Q: The target is the ribonuclease VapC from Acidobacteriota.

Target sequence: MGRTQVILVDTHVVVWLALDQTHLSKNARAAIDDARQNGDGLAISDITLLELATLSSKGRIRLDISLESFLREVEARFIILPISGRACVRALGLPATYPKDPADRIIGATALVEGLSLLTADRGIRRSRALHTIW

Starting minibinder: QADARLSLETLREAFPFPDFALAGGRGSARILETAFRNIARYLRRSDSPAAAALLREVERYRRAFLRTGDPDLFRPVRDLFYRYFRAEQ

Modelled complex:
């Protein structure tokens, strides 16, 4: 029956889930709770691991363990979707209104090729209407 | 812009369990197999006998899943991994 599927989670959402859930909208929190309760789960892109590492290197997040250990903990908690050739090709077809940042494009393209909704606060992604987003 | 602090403690509080839930759900066969492989990869990075024993079970269930396509084969693996994961913490 109309069960929720796996939700692809944008990088800033991973950070907010870990640090400060008050940044999550009510809809985002409800979607996460539903995915957890109905057994569907949460996924991230491989590119999100790189983005988390980049945030750490730039001092935007601070870790109390090594970066490698932190990413291992993230990998244990999410389904990690690989960057695929299909996603790379799909990224080229995103509309001009979609953000130009390569990571955003890979994440959106991954959601499209996998048939997933993307949990994201990014207004550029949401306003592009390129894919189904939750916020 | 506030300086964000990500600690192992805060990560564990936010995500006390792996979100590999996929239990009996409608996840695609490819996503389910990805979840099996993610768990196997995680276990291979440990030298412990418990991880090795669980990895053998995970591979047994994964082979059965590849043969049958039955998504219900993932739930036993998830439950075993949850118990292992909690003991490791």
């Amino acid at each position: 029956m109309g069960r929720t599927q796996v939700i692809l989670v944008d990088t800033h959402v991973v950070v907010w889930l870990a640090l400060d859930q008050t940044h999550l909208s009510k809809n985002a929190r409800a979607a996460i709770d539903d995915a957890r309760q109905n057994g569907d789960g949460l996924a991230i892109s491989d590119i999100t691991l790189l983005e988390l590492a980049t945030l750490s290197s730039k001092g935007r997040i601070r870790l109390d363990i090594s970066l490698e250990s932190f990413l291992r903990e993230v990998e244990a908690r999410f389904i990690i979707l690989p960057i695929s050739g299909r996603a790379c090709v799909r990224a080229l077809g995103l509309p001009a209104t979609y953000p130009k940042d390569p990571a955003d494009r890979i994440i959106g393209a991954t959601a499209l090729v996998e048939g997933l909704s993307l949990l994201t606060a990014d207004r550029g992604i949401r306003r592009s209407r390129a894919l189904h987003t939750i916020w | 812009q506030a300086d964000a602090r990500l600690s192992l403690e805060t990560l564990r509080e936010a995500f006390p369990f792996p979100d590999f839930a996929l239990a009996g759900g409608r996840g695609s066969a490819r996503i389910l197999e990805t979840a099996f492989r993610n768990i196997a990869r995680y276990l291979r990075r440990s030298d412990s006998p418990a991880a090795a024993a669980l990895l053998r079970e995970v591979e047994r269930y994964r082979r059965a899943f590849l043969r049958t396509g039955d998504p219900d084969l993932f739930r036993p693996v998830r439950d075993l991994f949850y118990r292992y994961f909690r003991a490791e913490q």

All structures and binding effects discussed here are computed, not measured.

What does the binder edit A4V do?

A: It is expected to hurt. In the N-terminal loop, valine keeps alanine's contact with target L19 and its backbone hydrogen bond to R62. Backbone bonds farther along the binder disappear while other contacts form, so the local contacts don't explain the loss.

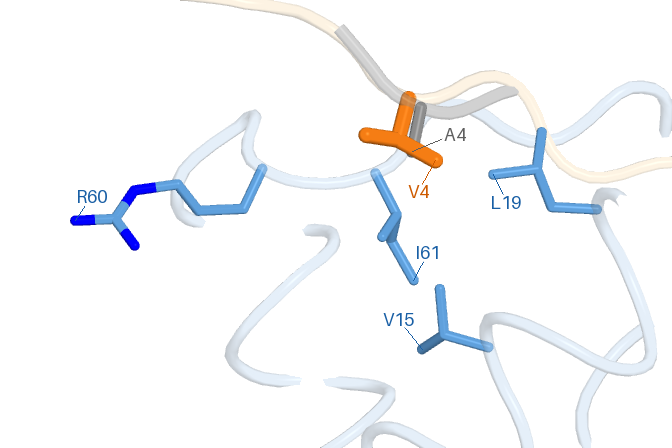
A4V near target L19 and I61, with the old side chain gray, the new one orange and target residues blue. Only one of the repeated predictions is pictured each time, with dashes for its possible hydrogen bonds; a bond that most other predictions lack is treated as absent in the text.

Q: What about A21S?

A: Predicted binding is essentially unchanged. This loop alanine only grazes target G39 and D40. Serine hydrogen-bonds to the G39 backbone, but binder L22 loses its own bond there, perhaps an even trade. The starting design remains the template.

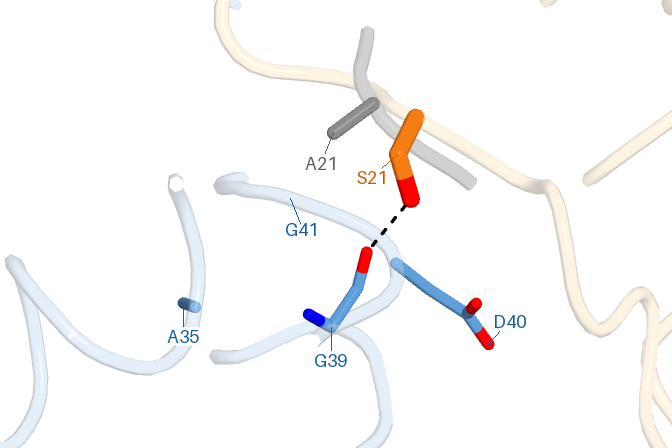
A21S near target G39 and D40.

Q: And F85S, in the binder's fourth helix?

A: The predicted effect is strongly negative. Phenylalanine rests against A76 and R77 on a target helix, whereas serine makes no lasting contact. It is probably too small and polar to cover that surface.

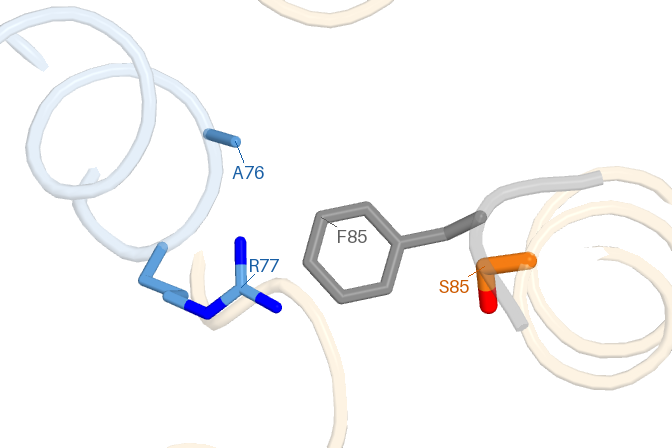
F85S with target A76 and R77.

Q: How does N38M fare, in the second helix?

A: It makes little predicted difference. Asparagine hydrogen-bonds to the backbone of target I80, and methionine instead lies against I79 and I80. Nonpolar contact with this strand seems to compensate for the bond, and the template keeps asparagine.

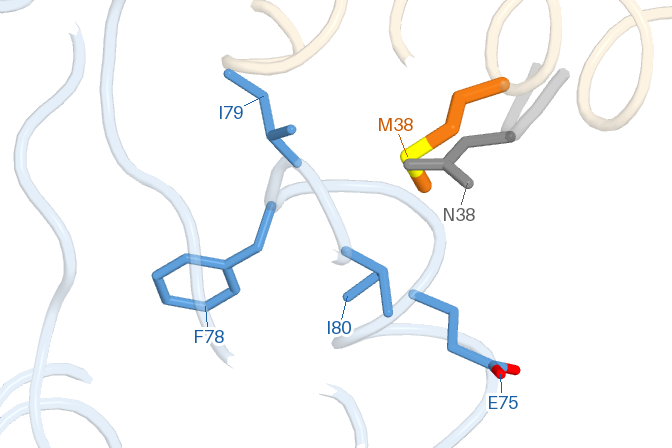
N38M beside target I79 and I80.

Q: What happens with F17D?

A: Predicted binding is improved. This loop phenylalanine has no persistent contact with the target, while aspartate just reaches target R77. Replacing an unused hydrophobic ring with a negative charge near an arginine may be the benefit, though the contact is faint. This variant becomes the template.

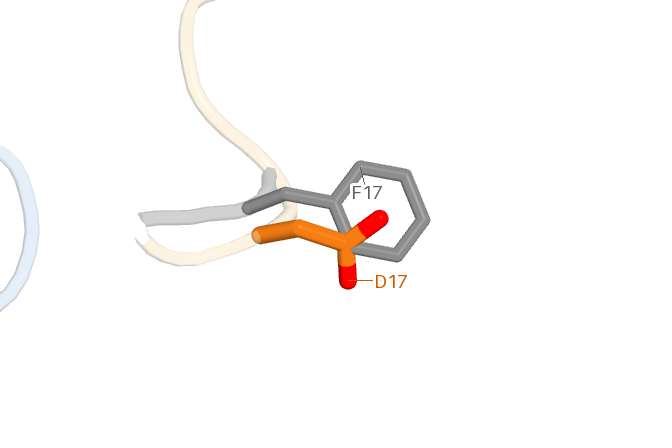
F17D, with no target residue close enough to be drawn.

Q: And A23D, in the same loop?

A: It is expected to help, and joins the template. Alanine only brushes target G39 and D40, whereas aspartate sits against G39 with a backbone-to-backbone hydrogen bond. Binder A21 also gains a backbone bond to target D40. The gain may come from a better-seated loop, since the new charge forms no salt bridge.

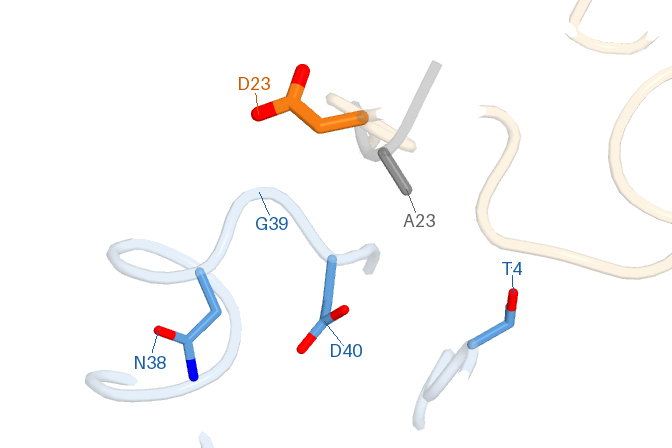
A23D near target G39 and D40.

Q: What does A14L do, in the first helix?

A: Predicted binding is reduced. Alanine's backbone hydrogen bond to target R36 gives way to leucine's contact with target Q21, and binder F15 loses touch with target A18. The extra bulk may nudge its neighbor out of place.

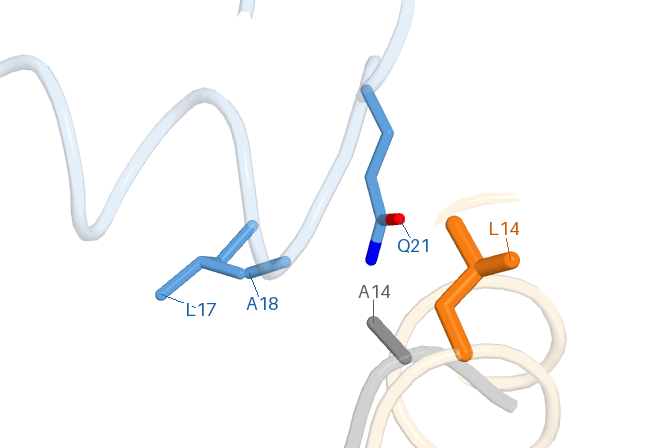
A14L with target L17, A18 and Q21.

Q: How about L22R?

A: It is expected to hurt badly. This loop leucine leans on target I79 and makes backbone bonds to G39 and D40. Arginine holds on to G39 alone, and binder A21 and D23 lose contacts with that glycine. A nonpolar side chain against I79 probably anchors the loop.

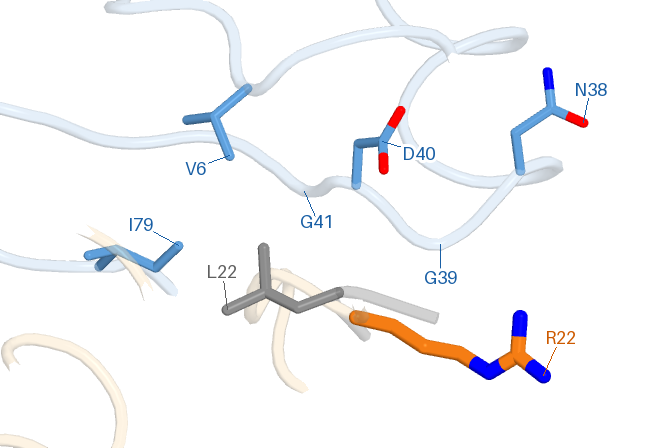
L22R among target G39, D40 and I79.

Q: And F15V, just after the first helix?

A: The predicted effect is negative. Phenylalanine nestles among target L17, A18, R77 and F78, with a backbone hydrogen bond to R77. Valine retains only the R77 interactions, and looks too short to reach the hydrophobic residues.

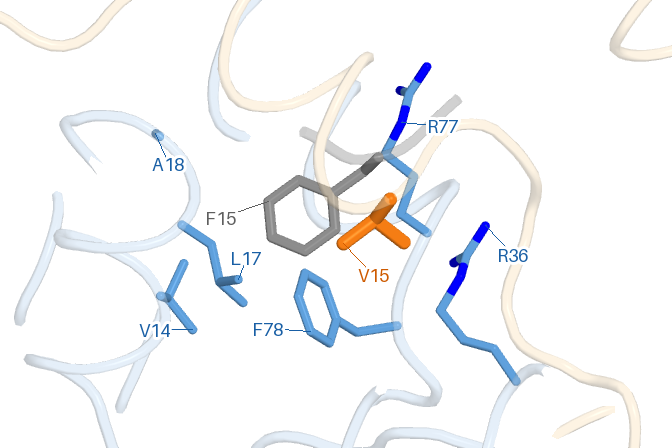
F15V with target L17, A18, R77 and F78.

Q: What comes of F85L?

A: Predicted binding is reduced. Leucine still touches target A76 but not R77, which also loses its hydrogen bond to binder Q89. A flat ring may lie along the arginine better than a branched chain does.

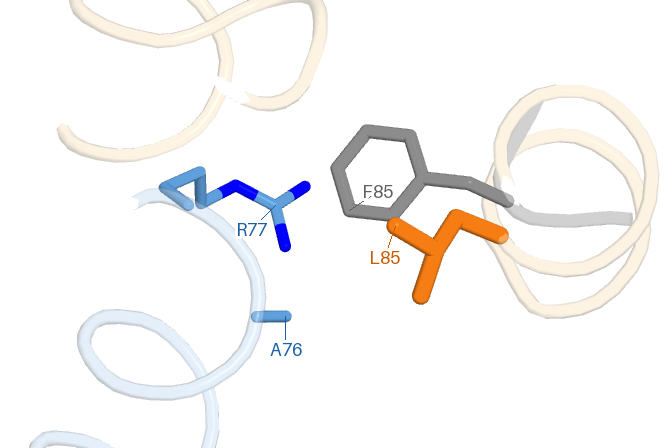
F85L beside target A76 and R77.

Q: What about F15L?

A: It is expected to help, and the template takes it on. Leucine preserves phenylalanine's contacts with target L17, A18, R77 and F78, including the backbone bond. Elsewhere, some N-terminal backbone bonds vanish, while salt bridges appear from binder R5 to target D64 and from binder R12 to target E73. Leucine plausibly has the reach valine lacks and fits more easily than the ring, though the local contacts don't show why it does better.

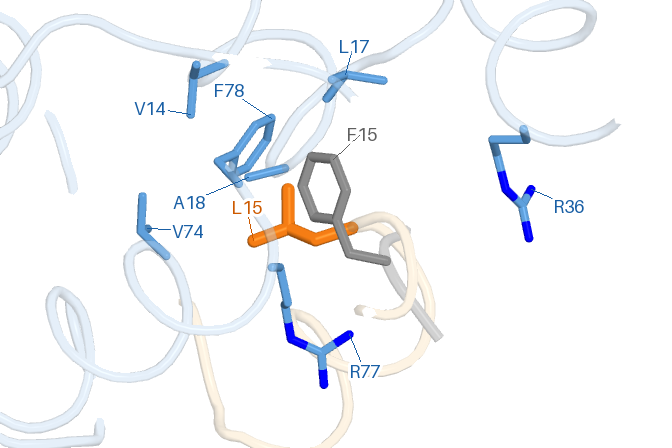
F15L among target L17, A18, R77 and F78.

Q: How does F85Y fare?

A: The predicted effect is negative. Tyrosine keeps the contact with target A76 and hydrogen-bonds to E73 and R77, but no longer packs against R77. Satisfying the hydroxyl may pull the ring from its preferred position.

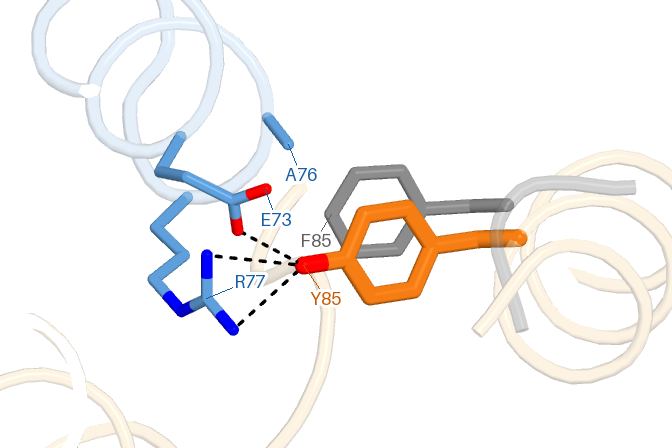
F85Y with target E73, A76 and R77.

Q: And R30Q, in the second helix?

A: Predicted binding is sharply reduced. Arginine forms a salt bridge with target E114 and a hydrogen bond to the V113 backbone, while the shorter, neutral glutamine scarcely reaches E114. Those bonds apparently outweigh any repulsion from nearby target R86.

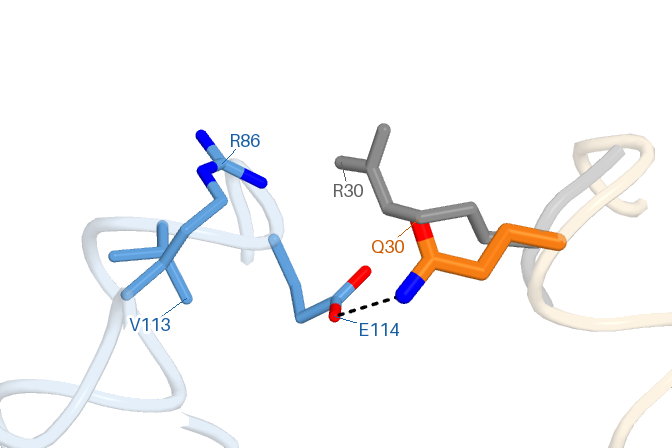
R30Q near target R86, V113 and E114.

Q: What does F85M do?

A: It is expected to hurt considerably. Methionine touches target A76 but gives up R77, and the salt bridge that binder D17 makes with R77 in the template also goes. A flexible chain seems a poor substitute for the ring.

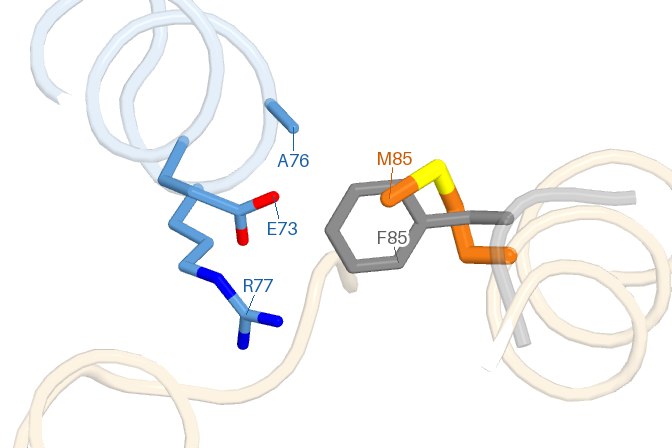
F85M beside target E73, A76 and R77.

Q: How about F20D?

A: The predicted effect is strongly negative. This loop phenylalanine lies against target G41 and I79, whereas aspartate only skims G39. Binder P16 and D17 also lose their bonds to target R77. Unlike the ring originally at position 17, this one covers target surface and probably steadies the loop.

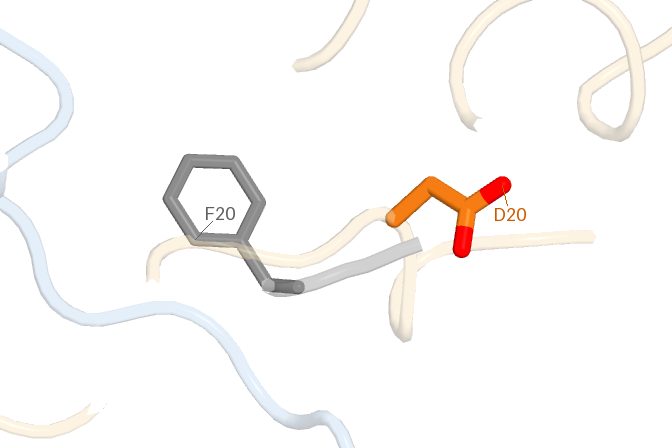
F20D, with the old binder laid onto the new pose and no target residue close enough to be drawn.

Q: And L15K?

A: Predicted binding is greatly reduced. The variant has no reliable modelled placement, so its contacts can't be read. Leucine sits among target L17, A18 and F78, and beside R77. Burying a positive charge there would likely be costly.

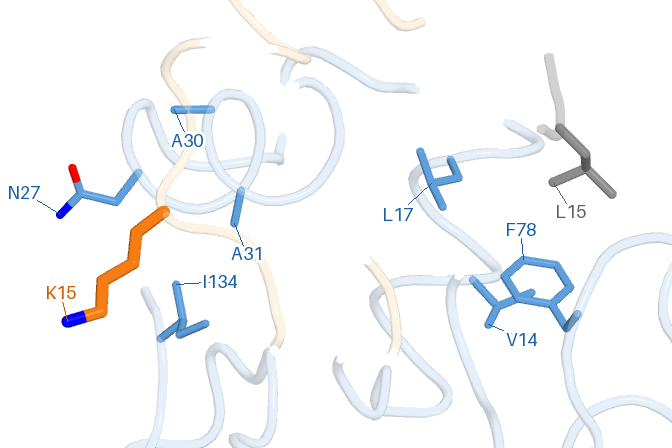
L15K laid onto the earlier design's pose, near target V14, L17 and F78.

Q: What happens with R26G?

A: It is expected to hurt a great deal. This loop arginine makes a salt bridge with target D40 and a hydrogen bond to the backbone of target N38. Glycine loses both and has only a marginal contact with target R3. Binder F20, A21 and L22 shed contacts too, suggesting a looser loop.

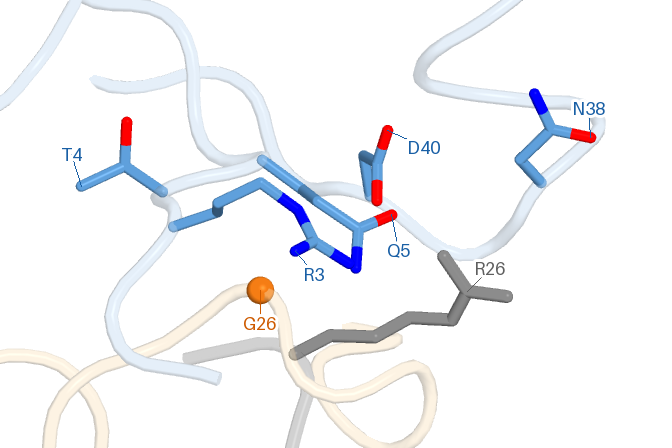
R26G near target R3, N38 and D40.

Q: What does F85L do on the current template?

A: Here predicted binding is steeply reduced. Leucine again keeps target A76 and loses R77, and binder R5 loses its salt bridge to target D64. The contacts don't make clear why the penalty is larger on this template.

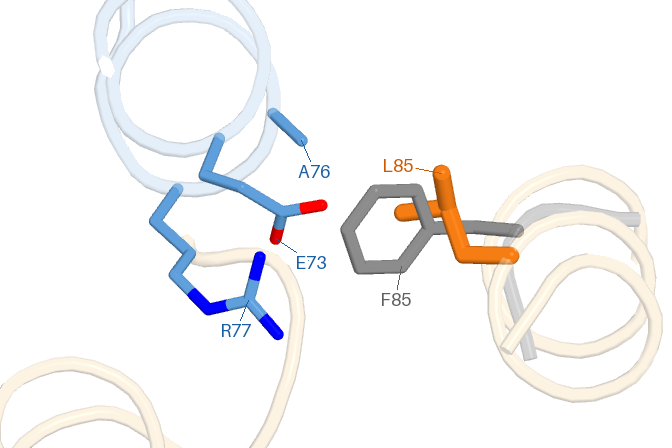
F85L with target E73, A76 and R77.

Q: Which design is best overall?

A: The template carrying F17D, A23D and F15L. Its predicted binding is much improved over the start, and its interface is modelled with confidence.

Its sequence: QADARLSLETLREALPDPDFALDGGRGSARILETAFRNIARYLRRSDSPAAAALLREVERYRRAFLRTGDPDLFRPVRDLFYRYFRAEQ

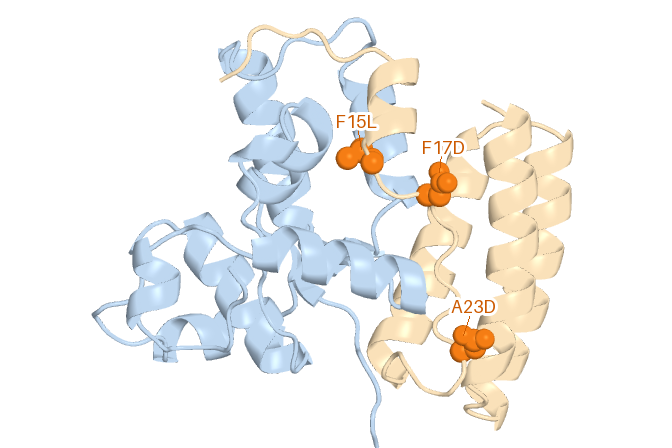
The final complex, with the target pale blue, the binder pale orange and side chains that differ from the start as orange spheres.

Q: What does this target want from a binder?

A: The predictions favor nonpolar anchors supported by well-placed charges. Binder position 15 needs a hydrophobic side chain that reaches target L17, A18 and F78, with leucine the best tried. F20 and L22 cover target I79. Position 85 prefers phenylalanine against target A76 and R77: every replacement tried loses the R77 packing and is expected to hurt.

Among the charges, the predictions favor binder R26 facing target D40, binder R30 facing target E114, and aspartate at 17 near target R77. Aspartate is also favored at 23, possibly through the loop's backbone fit. Positions 21 and 38 tolerate the alternatives tried.

The changes to avoid are charges at 15, 20 or 22, valine at 15, loss of either arginine anchor, and added bulk at 4 or 14.